# Mutating a minibinder against a bacterial ANTAR domain-containing protein

The target is a bacterial ANTAR domain-containing protein.

Target sequence: MEIPERRGQAKQEDGDRKPHLTETEDENKRIRRLQIMMNMVTSVLSQEDMSLEEAMELVANAKRAALAMFPDKELAYDLIYKPRLQRLLRERFRLQ

Starting binder: EKEFKMHLMVIHRVGYKIKLHATGDKDAAGKLLMKYLKRAIKQGLLTKEDAKQVIKEVEEEYN

Modelled complex:
């Protein structure tokens, strides 16, 4: 097909011309939104008295919201945010 | 998207519930809720109509 491409380089450049408004900016907005949400969640978990059930409800909804923005990123969420939240839960509620 | 907003709105309601249970103070819980709702609107996460719905649900559930 168009292999020699050349170069293949030309077709990649077409894709690059579009991201300045769409995909790159949209992803950055979603990342920022995730950060804002997670800051709120960790702040509430750290500062407010609550039951374990309430804390787990908050954590579950935070994960659902994150995966709504990043549906293919459950592994990344489980590596980045899940341990942080679980540590807060263990410290707050002395879970062993 | 709609699914993200739905879960984010639940998170705001849960935050109100948590603050109310911790303090017994509806005014303090309401101020915290308004703080986060205003931030979410400014950041484009929720619309003003979304925030009004959260406030309405919170008032109906906890009043």
């Amino acid at each position: 097909m168009e292999i020699p491409e050349r170069r293949g380089q030309a077709k990649q450049e077409d894709g690059d011309r579009k991201p300045h408004l769409t995909e790159t900016e949209d992803e950055n907005k979603r990342i920022r939104r995730l950060q804002i949400m997670m800051n709120m969640v960790t702040s509430v978990l750290s500062q407010e008295d609550m039951s374990l059930e309430e804390a787990m409800e908050l954590v579950a909804n935070a994960k659902r919201a994150a995966l709504a923005m990043f549906p293919d990123k459950e592994l990344a969420y489980d590596l980045i945010y899940k341990p942080r939240l679980q540590r807060l839960l263990r410290e707050r509620f002395r879970l062993q | 998207e709609k699914e993200f907003k739905m879960h984010l709105m639940v998170i705001h309601r849960v935050g109100y519930k948590i603050k109310l249970h911790a303090t017994g103070d509806k005014d303090a819980a309401g101020k915290l809720l308004m703080k986060y709702l205003k931030r979410a609107i400014k950041q484009g996460l929720l619309t003003k109509e979304d925030a009004k719905q959260v406030i309405k649900e919170v008032e109906e559930e906890y009043n």

All structures and binding changes here are computed predictions, not measurements.

## Mutant 1

The binder takes V to N at position 14 and H to S at position 21, both in helix 1. The starting design, our reference, has no reliable placement on the target, so neither old residue has contacts we can assign. The sequence containing both mutations is predicted to bind more loosely. It cannot be placed either, which leaves the loss unexplained, and the reference stands.

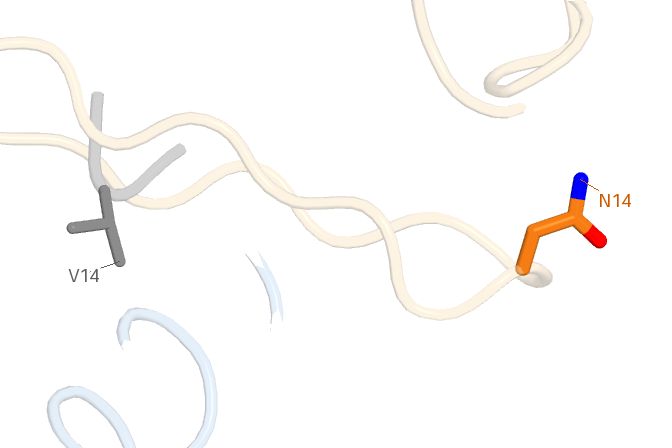
V to N at position 14, with the old binder laid onto the new pose, the old side chain gray and the new one orange; target residues, otherwise blue, are too distant to be drawn. Each close-up shows one of several predicted models, with close polar atoms joined by dashes; the text follows the consensus of the predictions, so the two can differ.

## Mutant 2

E to S at position 1 changes the loop at the binder's N-terminus, again with no earlier contacts to go on. The computed verdict is a large gain, and this mutant becomes the reference. The binder now settles into a defined pose, with helix 1 along the target's helices and helix 2 contributing alongside. S1 itself only grazes target A68, too little to explain the effect. Serine often caps the start of a helix, so it may act by steadying helix 1.

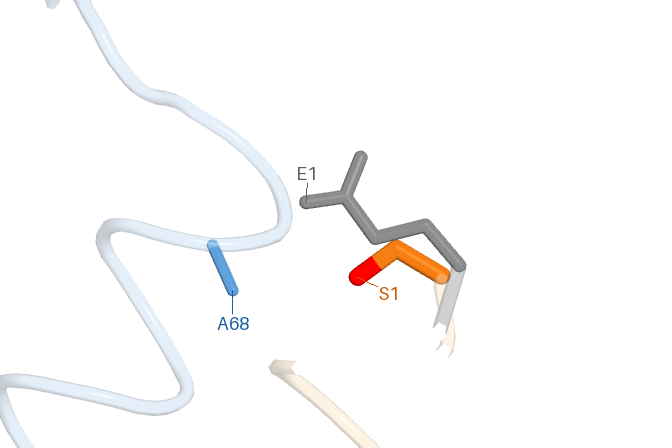
E to S at position 1, with target A68.

## Mutant 3

V to D at position 10 replaces a helix 1 side chain that rests against target N61. The mutation greatly weakens predicted binding. D10 hardly reaches N61, binder H7 loses its hydrogen bond to that residue, and binder L32 takes over from I18 against target E48. A likely cause is charge: the new carboxylate sits near target E57, where it would be repelled.

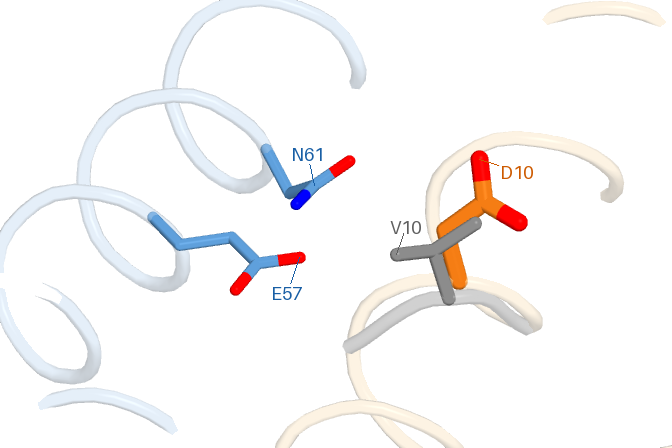
V to D at position 10, with target E57 and N61.

## Mutant 4

E to R at position 3 reverses a charge early in helix 1, where the glutamate leans on target A68. In the prediction, this seems to hurt binding. R3 only brushes A68, the hydrogen bond from binder H7 to target N61 goes, and binder I11 leaves target L58. Arginine may be a poor match for the positive end of the helix dipole, which generally favors acidic residues.

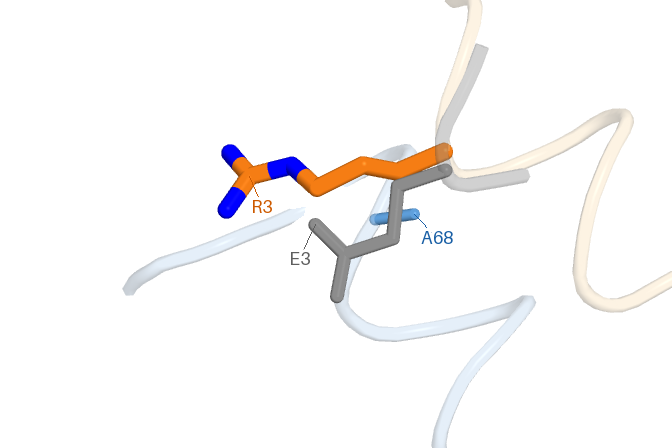
E to R at position 3, with target A68.

## Mutant 5

I to Y at position 18 comes with K to I at position 19, further along helix 1. Binder I18 lies among target V44, E48, M50 and E54, while K19 rests against target E48 and forms a salt bridge with it. This sequence is predicted to bind far more loosely, and no dependable pose remains. Tyrosine may be too bulky for its niche, and isoleucine cannot pair with a carboxylate, but the two effects cannot be separated.

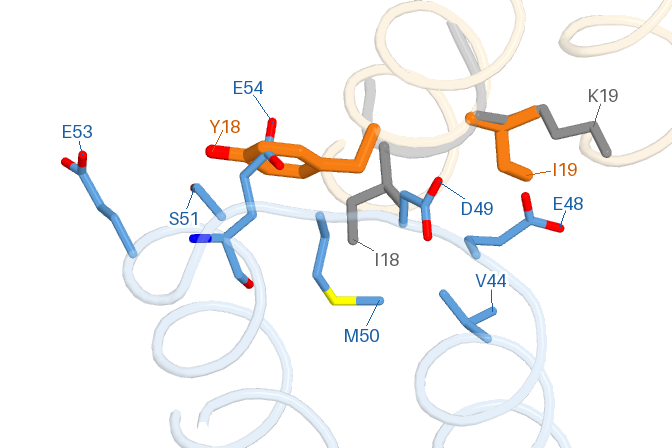
I to Y at position 18 and K to I at position 19, laid onto the reference pose, with target residues including V44, E48, M50 and E54.

## Mutant 6

H to Q at position 7 replaces a helix 1 histidine that hydrogen bonds to target N61 and lies against target R64 and A65. The computed verdict is a loss. Q7 stays against R64 and A65 but makes no hydrogen bond to N61. Binder V10, I11 and I18 also lose touch with target N61, A62 and E48, respectively. The flexible amide perhaps seats the helix less well than the flat ring does.

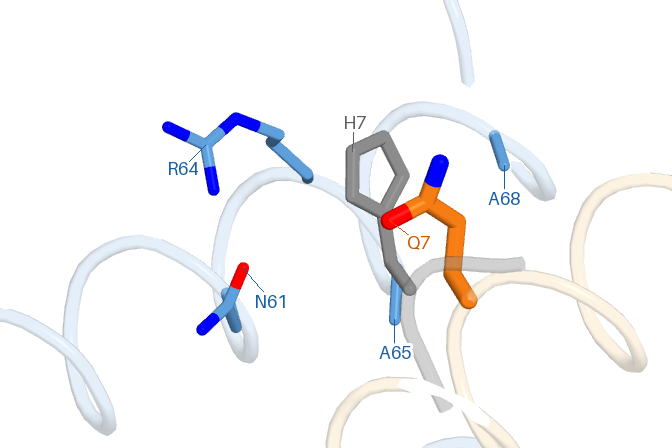
H to Q at position 7, with target N61, R64, A65 and A68.

## Mutant 7

I to V at position 11 shortens a side chain in the middle of helix 1 that nestles among target M37, M40, V41, L58, N61 and A62. The mutation sharply weakens predicted binding. V11 retains target M40, N61 and A62 but no longer reaches M37, V41 or L58, and binder H7 loses its hydrogen bond. This largely hydrophobic pocket apparently needs the reach of isoleucine to fill it.

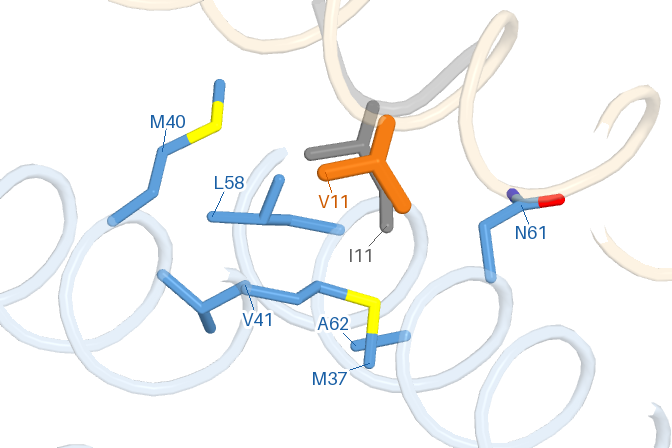
I to V at position 11, with target M37, M40, V41, L58, N61 and A62.

## Mutant 8

H to I at position 7 and H to N at position 21 alter opposite ends of helix 1. Binder H7 touches target R64 and A65 and hydrogen bonds to N61, while binder H21 hydrogen bonds to target E54. As modelled, the pair seems to hurt binding badly. The binder can no longer be placed reliably. Disturbing polar contacts at both ends could unseat the helix, though either mutation might dominate.

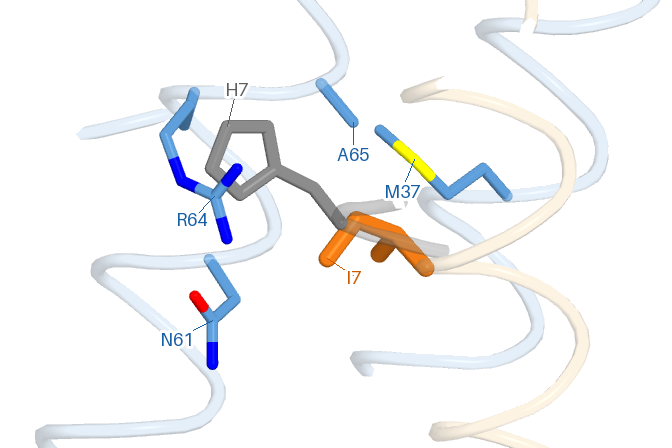
H to I at position 7, with target M37, N61, R64 and A65.

## Mutant 9

H to S at position 21, now on its own, replaces the binder's hydrogen bond partner for target E54. The sequence containing it is expected to bind much more loosely. With no trustworthy pose, there are no new contacts to read. Serine can donate a hydrogen bond too, but is probably too short to reach E54 from this point on the helix.

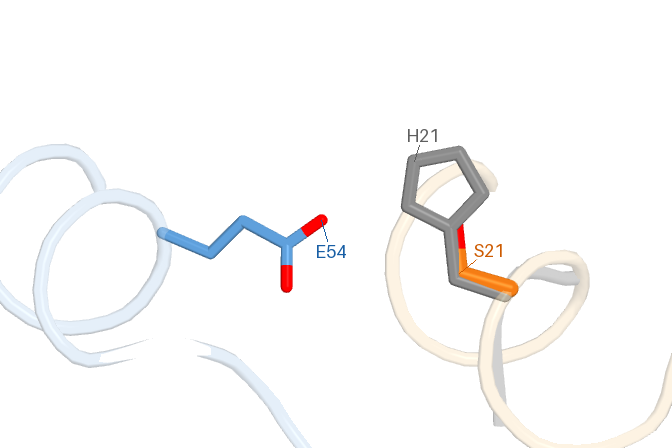
H to S at position 21, with target E54.

## Mutant 10

Y to A at position 36 takes us to the binder's helix 2, where the tyrosine lies against target M40. The computed verdict is a large loss. The complex no longer has a well-defined arrangement. Aromatic rings associate favorably with methionine, and a lone methyl group presumably leaves this patch of the target uncovered.

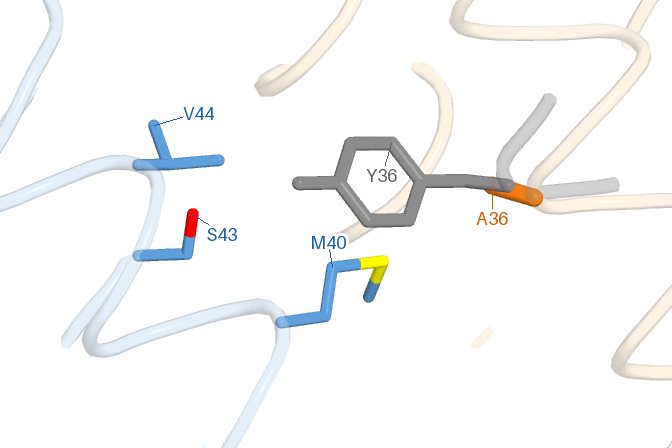
Y to A at position 36, with target M40, S43 and V44.

## Mutant 11

I to K at position 11 returns to the binder residue enclosed by target M37, M40, V41, L58, N61 and A62. The mutation severely weakens predicted binding, and no convincing pose emerges. Lysine has the length that valine lacks, but would have to bury a charge with no acidic partner in the pocket. Together, the two substitutions suggest that both size and nonpolar character matter here.

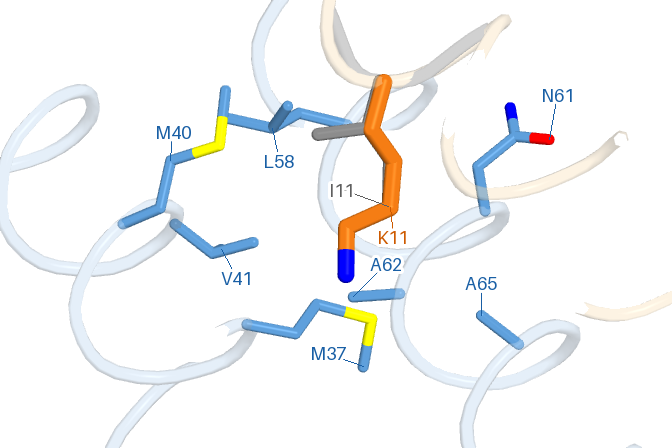
I to K at position 11, laid onto the reference pose, with target residues including M37, M40, V41 and L58.

## Mutant 12

Y to E at position 36 exchanges the binder's ring on target M40 for an acidic side chain. The prediction is that this hurts binding greatly. E36 finds no consistent partner on the target, and in helix 1, binder L8 leaves target M37 and binder I11 leaves target M40. Taken with the alanine result, this suggests that a large, mostly nonpolar group at 36 helps seat the neighboring helix as well.

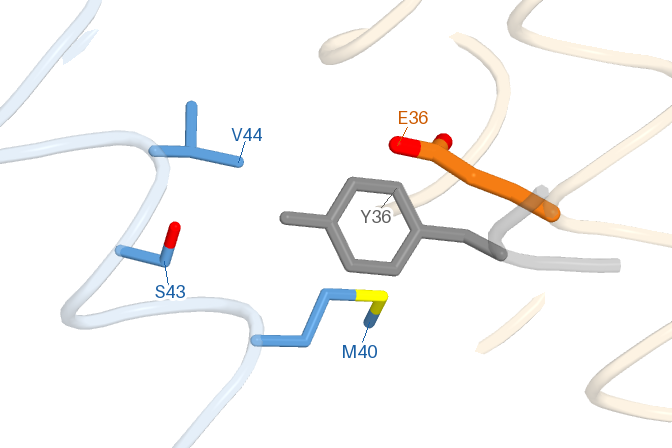
Y to E at position 36, with target M40, S43 and V44.

## Mutant 13

H to M at position 12, in helix 1, accompanies Q to L at position 43, in helix 2. Binder H12 touches target M40, and binder Q43 touches target I36. This sequence is predicted to bind far more loosely. Both new residues keep those partners, yet binder L8 and I11 lose target M37 and M40, respectively. The greasier side chains may shift the central packing, though neither can be singled out.

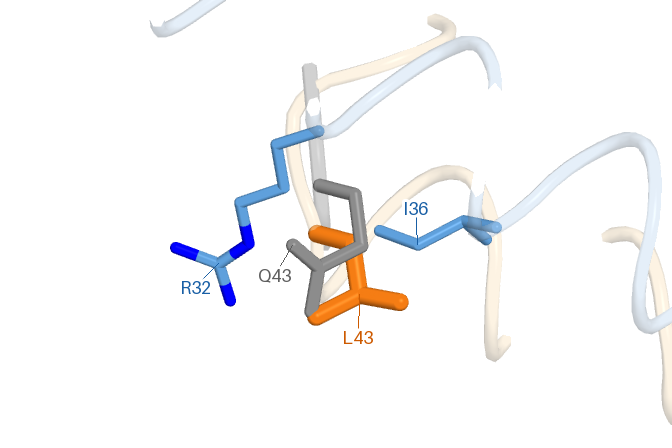
Q to L at position 43, with target R32 and I36.

## Mutant 14

V to K at position 10 accompanies Q to N at position 43. Binder V10 touches target N61, and binder Q43 touches target I36. The computed verdict is a large gain, and both mutations join S1 in the new reference.

K10 keeps the contact with N61 and adds a salt bridge to target E57, while N43 stays on I36. Binder L32 replaces I18 against target E48, and binder H7 gives up its hydrogen bond, which is evidently dispensable here. Charge pairing with E57 would fit both this result and the loss with aspartate at 10, but N43 may share the credit.

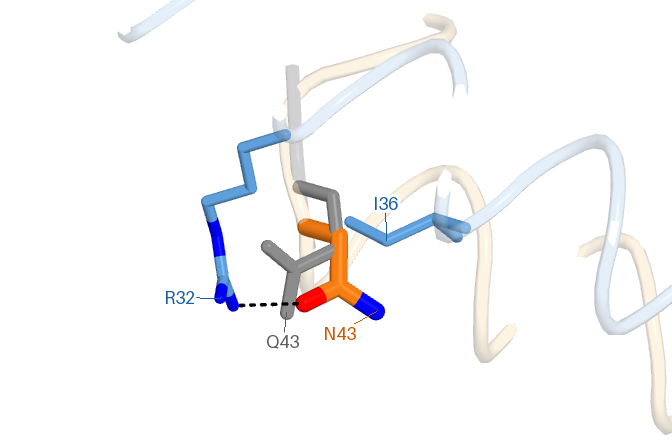
Q to N at position 43, with target R32 and I36.

## Mutant 15

H to L at position 12 changes a binder histidine resting on target M40. The mutation has essentially no effect on predicted binding, and the reference keeps H12. L12 only skims M40, and the interface reshuffles. Binder F4, I11 and R39 pick up target M37, V41 and M40, respectively, while binder E3 and L8 release target A68 and M37, and the K10 salt bridge opens. These gains and losses plausibly cancel.

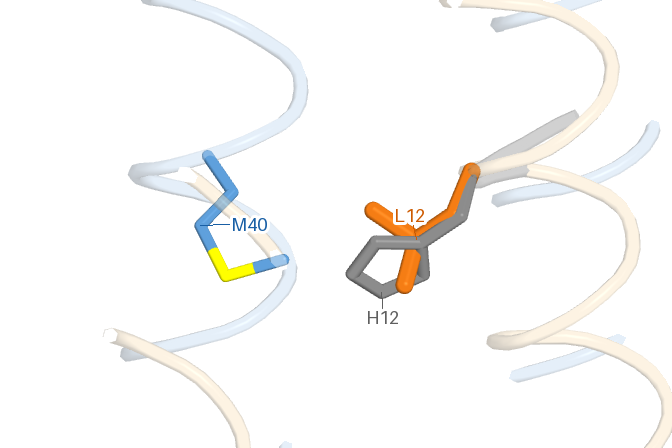
H to L at position 12, with target M40.

## Mutant 16

G to I at position 15 adds a side chain in helix 1, where the glycine makes no persistent contact with the target. In the prediction, this seems to help binding, and the mutant becomes the reference. I15 lies against target M40 and V44, although binder K10 slips off target N61 and binder I11 off M40. Isoleucine probably fills an empty space over a hydrophobic surface, and replacing glycine may also stiffen the helix.

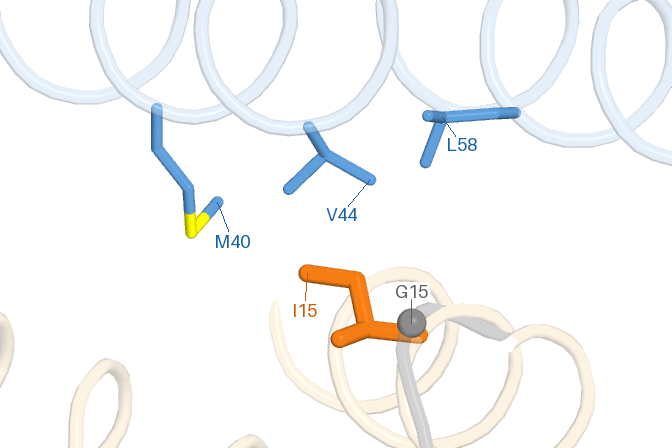
G to I at position 15, with target M40, V44 and L58.

## The best design and what the target favors

The best design carries E to S at position 1, V to K at position 10, G to I at position 15 and Q to N at position 43. It ranks far above the start and has a confidently predicted interface.

Final binder: SKEFKMHLMKIHRVIYKIKLHATGDKDAAGKLLMKYLKRAIKNGLLTKEDAKQVIKEVEEEYN

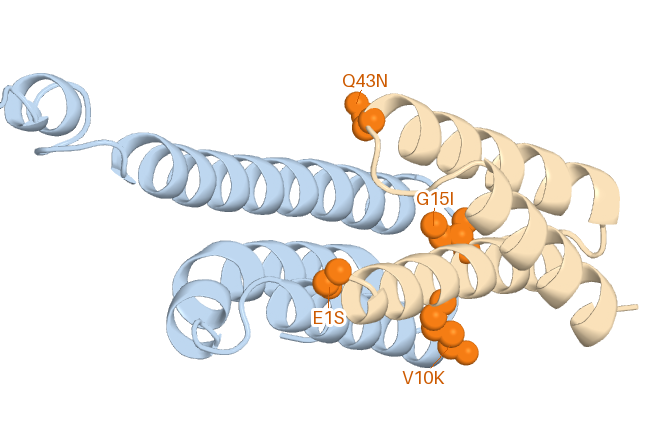
The whole final complex, with the target pale blue, the binder pale orange and the side chains that differ from the start as orange spheres.

The predictions favor a closely fitted hydrophobic center on binder helix 1: isoleucine at 11 against target M37, N61 and A62, and isoleucine at 15 over target M40 and V44. Binder F4, L8, V14 and I18 extend that face, and helix 2 is best served by the ring of Y36, also on target M40 and V44.

Around this center, they favor partners for the target's acidic residues. Binder K10 and K17 pair with target E57, binder K19 pairs with target E48, and binder H21 hydrogen bonds to target E54, though only H21 is tested by replacing it alone. Near the binder's N-terminus, S1, E3 and H7 are each preferred to the alternatives tried.

The changes to avoid, as predicted, are a shorter or charged side chain at 11, loss of the ring at 36, an acid at 10 and serine at 21. Extra hydrophobicity appears to pay where it fills a gap, as at 15, but brings no predicted benefit in the mutants tried at 12 and 43.